# Fitting a nanobody to an integrase DNA-binding domain-containing protein

The site poses a problem of mixed chemistry: aromatic and aliphatic side chains lie among arginines, acidic residues and histidines, spread over helices, strands and loops. A binder has to cover nonpolar surface while leaving charged and polar groups with water or a suitable partner. The target is an integrase DNA-binding domain-containing protein from an unclassified Magnetospirillum, possibly just one domain of it, and the binder is a nanobody.

Target sequence: MAKKSAHGEAFLTYFHAKRGVLMSCHEDGVTLYRTPFSNGWKLFARKKADWTIEDWKAAKRRSAEQQPWWAREIRTLPSRATLQRWLEDSMCEATCGADVEHDGYGPGGSPSWLLALHLI

Starting nanobody: QVQLQESGGGLVQAGGSLRLSCAASGSDFVFMRFGWYRQAPGKQRELVAHSISAHITNYADSVKGRFTISRDNAKNTVYLQMNSLKPEDTAVYYCNAQGLSKYLPSTDYWGQGTQVTVSS

A model of the two together, with the target as the first chain:
Amino acid sequence: MAKKSAHGEAFLTYFHAKRGVLMSCHEDGVTLYRTPFSNGWKLFARKKADWTIEDWKAAKRRSAEQQPWWAREIRTLPSRATLQRWLEDSMCEATCGADVEHDGYGPGGSPSWLLALHLI
Amino acid sequence: QVQLQESGGGLVQAGGSLRLSCAASGSDFVFMRFGWYRQAPGKQRELVAHSISAHITNYADSVKGRFTISRDNAKNTVYLQMNSLKPEDTAVYYCNAQGLSKYLPSTDYWGQGTQVTVSS
Repeated sequence: MAKKSAHGEAFLTYFHAKRGVLMSCHEDGVTLYRTPFSNGWKLFARKKADWTIEDWKAAKRRSAEQQPWWAREIRTLPSRATLQRWLEDSMCEATCGADVEHDGYGPGGSPSWLLALHLI
Repeated sequence: QVQLQESGGGLVQAGGSLRLSCAASGSDFVFMRFGWYRQAPGKQRELVAHSISAHITNYADSVKGRFTISRDNAKNTVYLQMNSLKPEDTAVYYCNAQGLSKYLPSTDYWGQGTQVTVSS
């Protein structure tokens, strides 16, 4: 309860492909992350004191723009229940929504969600 | 906490077959990768077979075509079917489980091992 009231709405949300997590960057200089397993948002980092908020926000926007093309539009993650269903099945979805094998890629090269989340 | 119990080991003649079982107790079976490892006297423990999911498996070169790893999600059990056994397969066989993601509460777990002895 308290942590949600402390940060408000994010100015930036992006998927960090190398880490396999969704990032949420806030006007108060806080970055939070989330996975399908994290029970909500967790603290990732705070802006260092010697940065202006404006320079920090620009750096965060640059980080989001440097993600692979398939990650740039990701704003939500599959649920734990969806991941369980996919792991029990022979197929899952790619990040674009196409049905693929667990280690497969959709049209245009989007990875399976299992690959994107580093589960495989 | 996950607990692993191996069974199915024993003495078998070369060319014969054995099926090892690994019963897993605890939660998160679907979100675990499983492996079978073996250790012969005086040697280091080595990977035999690895199940990343029900549909993604890997094998050591020495066992490809002879051994099959599988899982039964309904029974929370992993199997190693060992065919065309050779004396060099003689070892203690260990079941291993690891969470698919570092964001899951599970850790690296090992069973107690089951002896497999292949006579010529």

All structures and binding effects here are computational estimates that experiments would have to confirm. Numbering runs sequentially along each chain and follows no antibody scheme. Each design makes replacements in the incumbent, the best nanobody so far.

## 1. Phenylalanine 31 to tyrosine

With phenylalanine 31 changed to tyrosine in CDR1, the modelled interface deteriorates sharply. Phe31 nestles against the target's Phe37 and its helical residues Arg80, Leu83, Gln84 and Leu87. The variant cannot be placed reliably, so a penalty for burying the added hydroxyl is only an inference. The starting nanobody remains the incumbent.

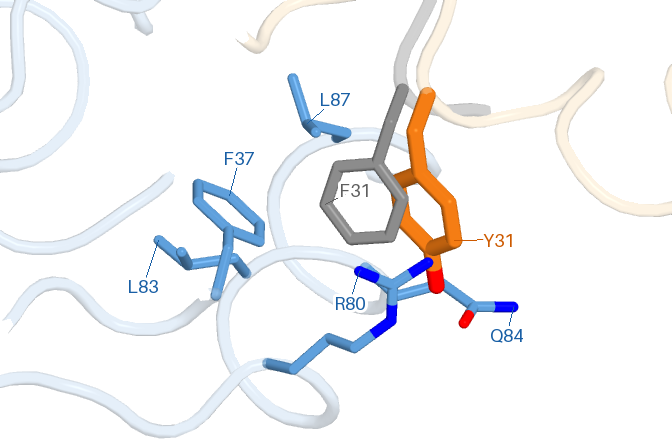
Phenylalanine 31 to tyrosine, laid onto the earlier pose, with the old side chain gray, the new one orange and target Phe37, Arg80, Leu83, Gln84 and Leu87 blue. The close-ups each come from a single predicted structure, whose polar contacts are dashed; only those that persist from model to model count as bonds in the text.

## 2. Serine 101 to arginine

Changing serine 101 to arginine in CDR3 has a strongly negative predicted effect. The small serine rests against target Phe37. A long cation may be hard to accommodate there, but the model gives no dependable arrangement to inspect. Ser101 stays.

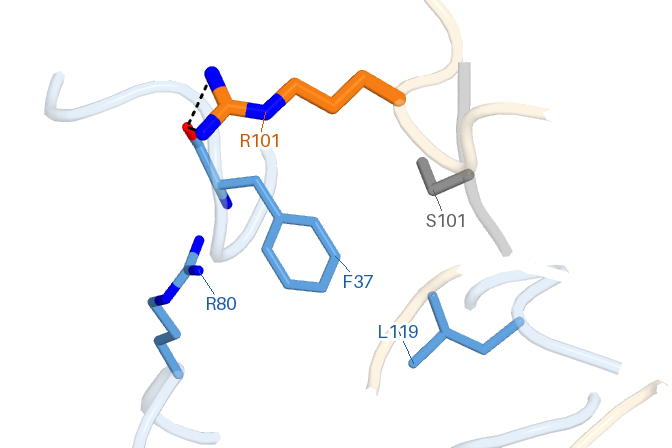
Serine 101 to arginine, with target Phe37, Arg80 and Leu119.

## 3. Histidine 55 to asparagine

Histidine 55 to asparagine, in CDR2, leaves the prediction about level. His55 hydrogen-bonds to the backbone of target Asp89 and touches Ser90. Asparagine still touches Ser90 and bonds to that residue's backbone instead, apparently an even exchange. The incumbent keeps histidine.

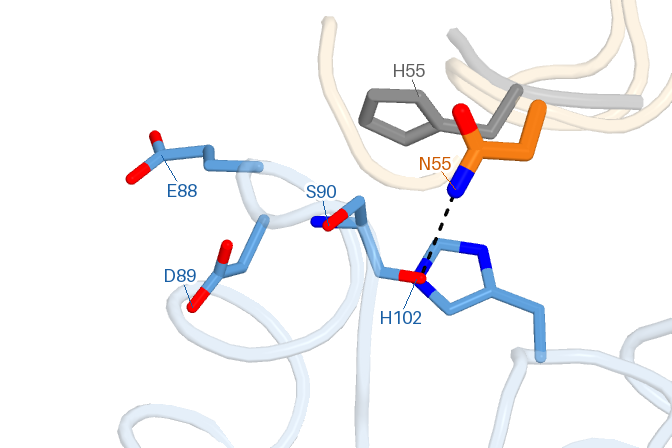
Histidine 55 to asparagine, with target Glu88, Asp89, Ser90 and His102.

## 4. Replacements at 30, 52 and 53

This design combines valine 30 to tyrosine, isoleucine 52 to proline and serine 53 to alanine, and comes out far behind in the prediction. In the incumbent, Val30 of CDR1 lies against target Gln84, Leu87 and Glu88. In CDR2, Ile52 meets target Ile120 and Ser53 hydrogen-bonds to target His102. Added bulk, a constrained backbone or the missing hydroxyl could each hurt, but no reliable complex emerges and the effects cannot be separated. None is kept.

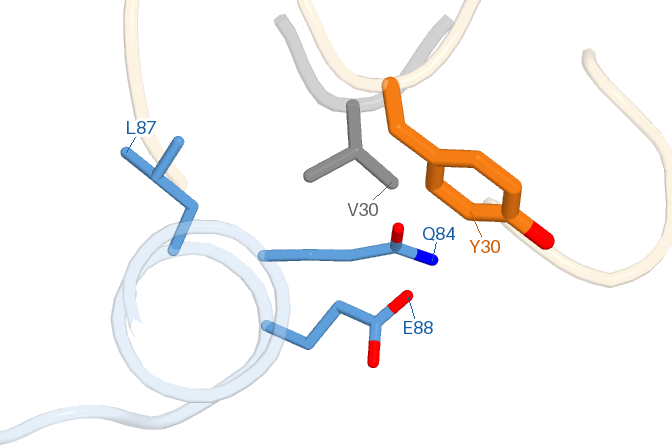
Valine 30 to tyrosine, laid onto the earlier pose, with target Gln84, Leu87 and Glu88.

## 5. Replacements at 100, 103 and 104

Leucine 100 to isoleucine, tyrosine 103 to serine and leucine 104 to isoleucine together make the nanobody much less likely to bind, by the model. The original CDR3 residues cover largely nonpolar surface: Leu100 on target Leu87 and Leu119, Tyr103 on target Val21, Tyr33 and Thr35, and Leu104 on target Phe37. The variant's placement is uncertain. Losing the ring is the largest chemical change, though altered branching at either leucine may also matter. The incumbent stands.

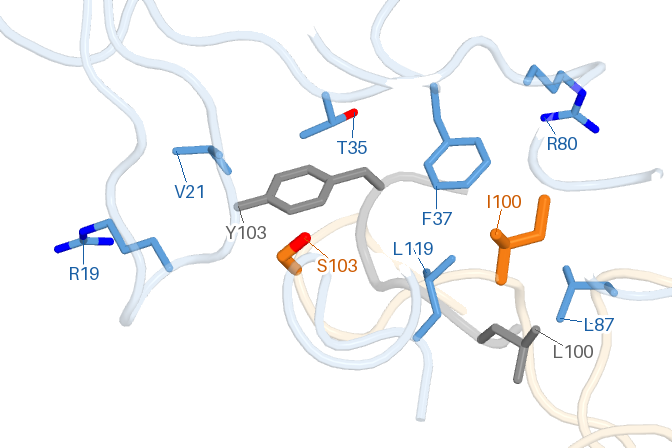
Tyrosine 103 to serine and leucine 100 to isoleucine, laid onto the earlier pose, with target residues including Val21, Thr35, Leu87 and Leu119.

## 6. Leucine 104 to tyrosine

The predicted effect of leucine 104 to tyrosine is strongly negative. Leucine sits against target Phe37, and although two aromatic rings can pair well, the model finds no convincing binding geometry. Perhaps the space does not suit a longer, rigid side chain with a polar tip. Leu104 is retained.

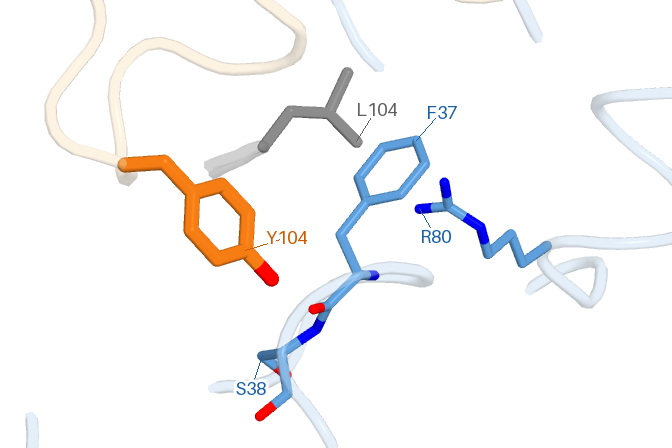
Leucine 104 to tyrosine, laid onto the earlier pose, with target Phe37, Ser38 and Arg80.

## 7. Glycine 99 to proline

With glycine 99 changed to proline in CDR3, the modelled interface improves. Neither residue makes a persistent target contact, so contacts do not explain the gain. Proline restricts a backbone that glycine leaves flexible, and may hold the loop nearer its binding shape. This design becomes the incumbent.

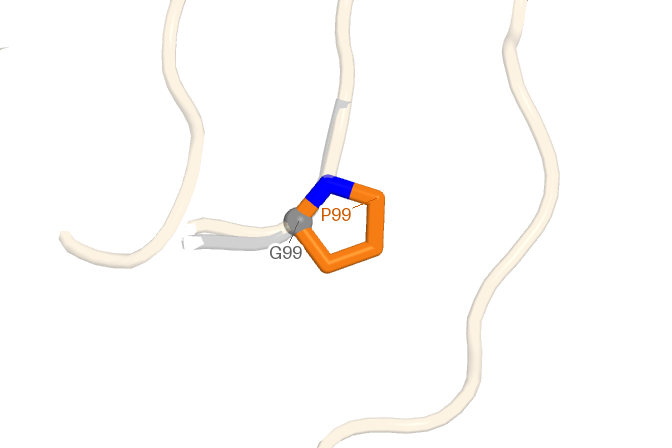
Glycine 99 to proline, with no target residue close enough to be drawn.

## 8. Valine 30 to leucine

Valine 30 to leucine comes out behind in the prediction. Both side chains touch target Gln84 and Glu88, but leucine, despite its length, loses valine's contact with Leu87. The larger side chain may simply fit less well against this helix. Val30 stays.

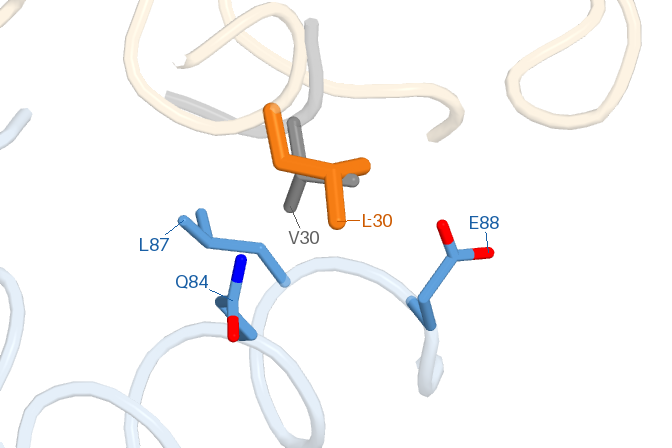
Valine 30 to leucine, with target Gln84, Leu87 and Glu88.

## 9. Tyrosine 103 to asparagine

Changing tyrosine 103 to asparagine makes the modelled interface deteriorate markedly. Asparagine still reaches target Val21 and Thr35 and adds a hydrogen bond to the backbone of Arg19, but contact with target Tyr33 disappears. The new bond seems a poor substitute for a broad ring lying across the strand residues. The replacement is dropped.

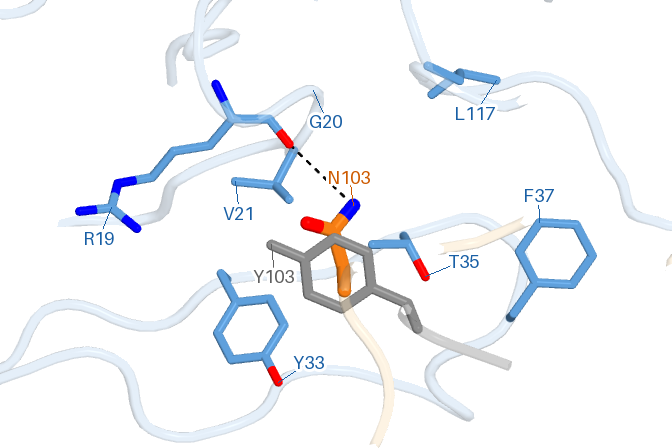
Tyrosine 103 to asparagine, with target residues including Arg19, Val21, Tyr33 and Thr35.

## 10. Phenylalanine 31 to tyrosine, with Pro99

Phenylalanine 31 to tyrosine, now in the Pro99 incumbent, falls far behind in the prediction. This time the contacts can be read. The ring retains target Phe37, Gln84 and Leu87, loses Leu83, and trades packing against Arg80 for a hydrogen bond to its backbone. Together with design 1, this suggests a pocket that prefers a ring with a nonpolar tip. Phe31 remains.

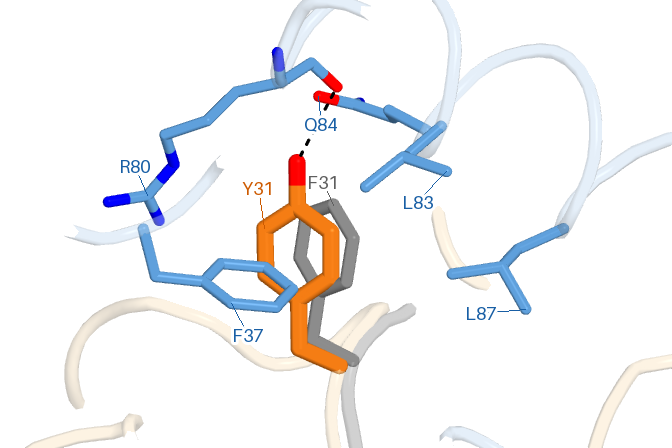
Phenylalanine 31 to tyrosine, with target Phe37, Arg80, Leu83, Gln84 and Leu87.

## 11. Isoleucine 56 to leucine

The predicted effect of isoleucine 56 to leucine, in CDR2, is roughly neutral. Isoleucine touches target Asp103 and Ile120, whereas leucine keeps only Ile120. That shared hydrophobic contact may be the more useful part. The incumbent is unchanged.

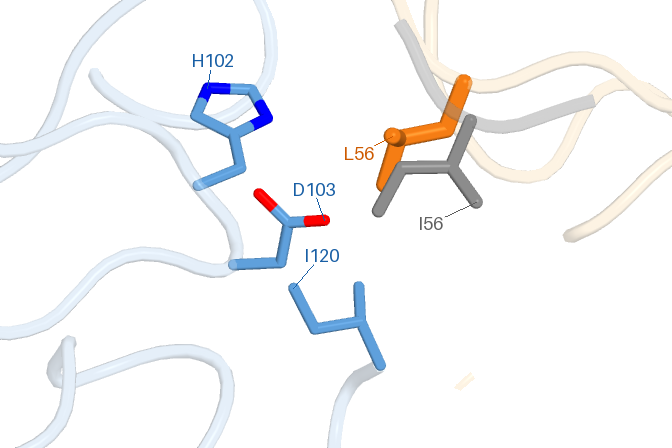
Isoleucine 56 to leucine, with target His102, Asp103 and Ile120.

## 12. Serine 101 to arginine, with Pro99

Serine 101 to arginine leaves the Pro99 incumbent much less likely to bind, by the model. Arginine preserves the contact with target Phe37 but brings its positive charge close to target Arg80. Binder Tyr103 also loses target Tyr33, and binder Leu104 loses Phe37. Repulsion and bulk plausibly disturb the surrounding loop, and serine is kept.

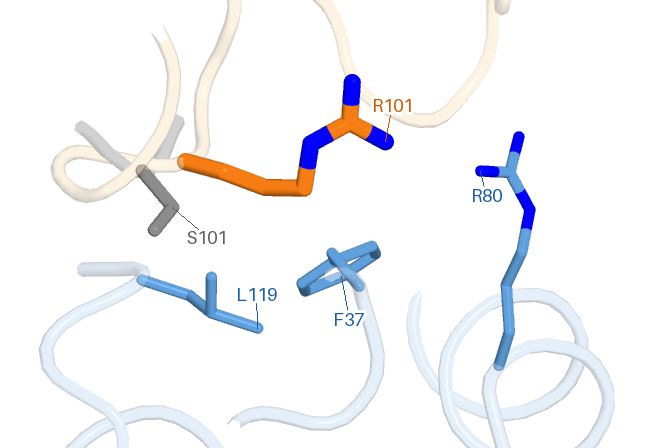
Serine 101 to arginine, beside target Phe37, Arg80 and Leu119.

## 13. Serine 53 to threonine

Serine 53 to threonine comes out ahead in the prediction. In this incumbent, serine only grazes target His102. Threonine, with its extra methyl group, reaches target Leu87, while binder Arg33 gains a hydrogen bond to the backbone of target Leu119. Either contact could contribute to the gain. Thr53 joins Pro99 in the incumbent.

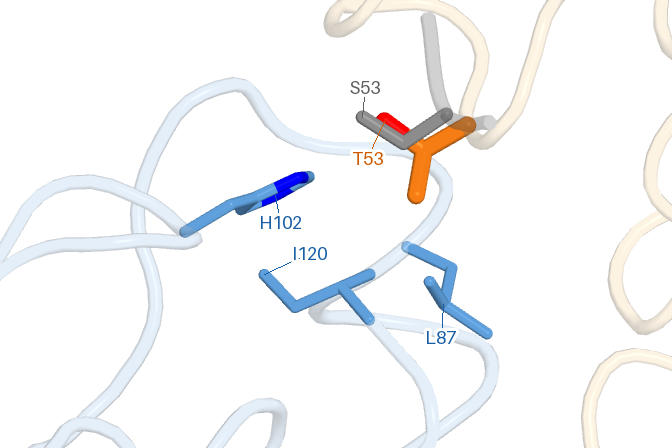
Serine 53 to threonine, with target Leu87, His102 and Ile120.

## 14. Replacements at 55, 98 and 107

Histidine 55 to tyrosine, glutamine 98 to arginine and threonine 107 to glycine have a positive predicted effect together. Tyr55 gives up histidine's backbone hydrogen bond and spreads over target Asp89, Ser90 and His102, and binder Thr53 now also leans on His102. CDR3 positions 98 and 107 have no lasting target contact before or after. Broader CDR2 packing is a plausible explanation, but no single replacement can be credited. All three are carried forward.

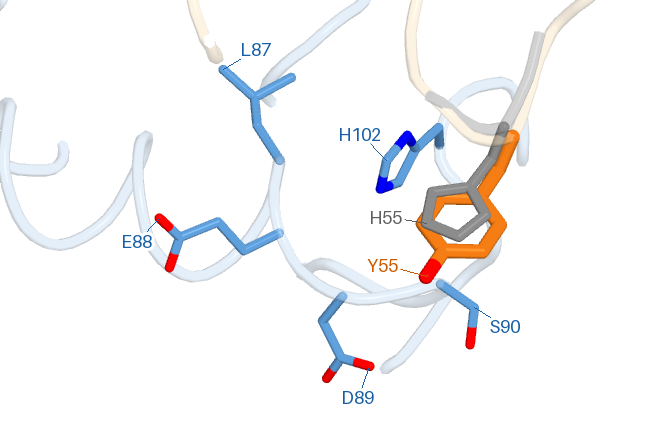
Histidine 55 to tyrosine, with target residues including Asp89, Ser90 and His102.

## 15. Replacements at 33, 52 and 53

With arginine 33 to tyrosine, isoleucine 52 to proline and threonine 53 to serine, the modelled interface deteriorates severely. Binder Arg33, in CDR1, only brushes target Leu119, and its replacement has no consistent contact. Pro52 scarcely reaches target Ile120, against which isoleucine packs. Ser53 keeps threonine's hydrogen bond to target His102 but loses the packing on Leu87 and His102. Binder Leu100 also parts from target Leu119. The loss may reflect this general thinning of contact, with each replacement's share unknown. None is kept.

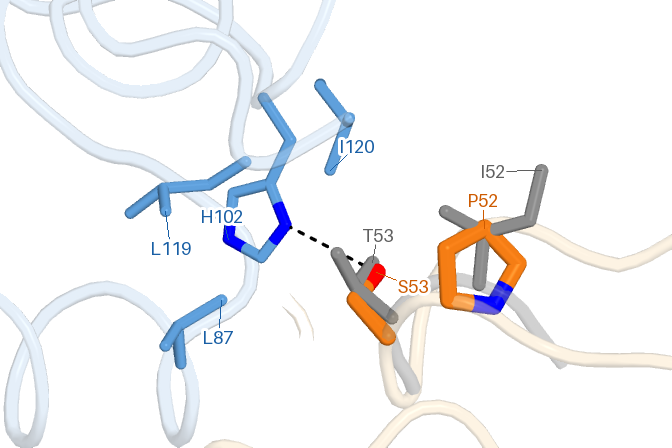
Threonine 53 to serine and isoleucine 52 to proline, with target Leu87, His102, Leu119 and Ile120.

## 16. Tyrosine 103 to isoleucine

Tyrosine 103 to isoleucine makes binding far less likely, by the model. Isoleucine touches target Phe37 in place of Val21, Tyr33 and Thr35. Elsewhere, binder Val30 gains target Leu87, but binder Ile56 and Ser101 lose target Ile120 and Phe37, respectively. Since polar asparagine also fares poorly, the position seems to need tyrosine's reach and flat shape, beyond hydrophobicity alone. Tyr103 stays.

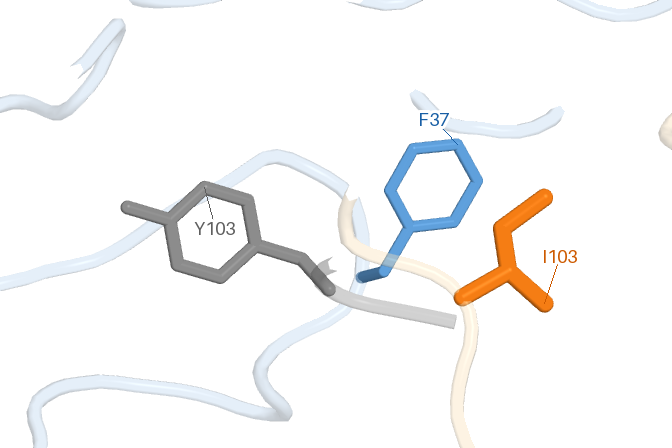
Tyrosine 103 to isoleucine, with the old binder laid onto the new pose and target Phe37 drawn.

## 17. Tyrosine 55 to arginine

For tyrosine 55 to arginine, the predicted effect is negative. Arginine keeps target Ser90 and His102 but loses Asp89, forming no salt bridge despite the opposite charges. Binder Thr53 and Ile56 both lose their packing against His102, suggesting that tyrosine supports its CDR2 neighbours better. The incumbent keeps Tyr55.

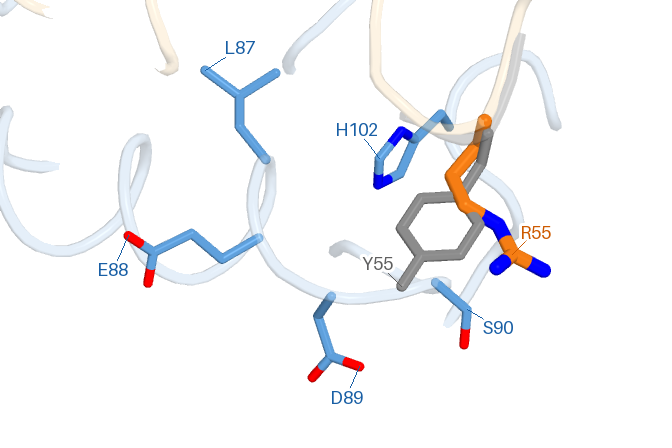
Tyrosine 55 to arginine, with target residues including Glu88, Asp89, Ser90 and His102.

## 18. Valine 30 to alanine

Valine 30 to alanine leaves the modelled interface essentially unchanged. In this incumbent, valine touches only target Gln84 and Glu88, and alanine reaches both. With leucine behind in design 8, the position appears to tolerate shrinking better than growth. Valine is retained.

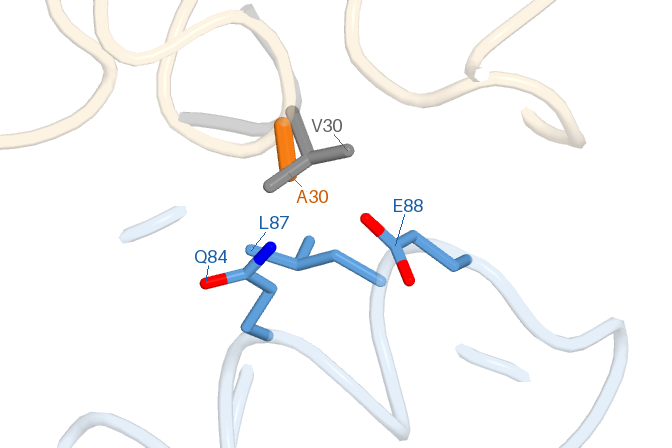
Valine 30 to alanine, with target Gln84, Leu87 and Glu88.

## The resulting nanobody

Design 14 is the best overall, far ahead of the start in the prediction and with a confidently modelled interface. It carries serine 53 to threonine, histidine 55 to tyrosine, glutamine 98 to arginine, glycine 99 to proline and threonine 107 to glycine.

Final sequence: QVQLQESGGGLVQAGGSLRLSCAASGSDFVFMRFGWYRQAPGKQRELVAHSITAYITNYADSVKGRFTISRDNAKNTVYLQMNSLKPEDTAVYYCNARPLSKYLPSGDYWGQGTQVTVSS

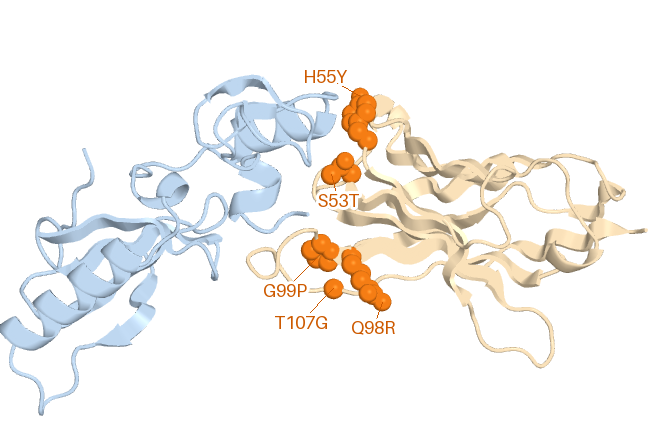
The whole final complex, with the target pale blue, the binder pale orange and the side chains that differ from the start as orange spheres.

## What this target wants from a binder

The predictions favor two aromatic anchors: binder Phe31 between target Phe37 and the helix bearing Leu83 and Leu87, and binder Tyr103 across target Val21, Tyr33 and Thr35. In CDR3, they favor small Ser101 and aliphatic Leu104 against target Phe37, plus Pro99, which may shape the loop. Binder Leu100 covers target Leu87 and Leu119, and binder Asp28 forms a salt bridge with target Arg80, though neither is tested alone.

In CDR2, the favored arrangement has Thr53 combining packing with a hydrogen bond to target His102, aliphatic residues at 52 and 56 against target Ile120, and tyrosine in preference to arginine at 55. In CDR1, position 30 suits a small side chain such as valine or alanine.

The predictions argue against tyrosine at binder positions 31 and 104, leucine at 30, arginine at 101 near target Arg80, and removal of the ring at 103. At both aromatic anchors, a new backbone hydrogen bond does not appear to repay lost packing.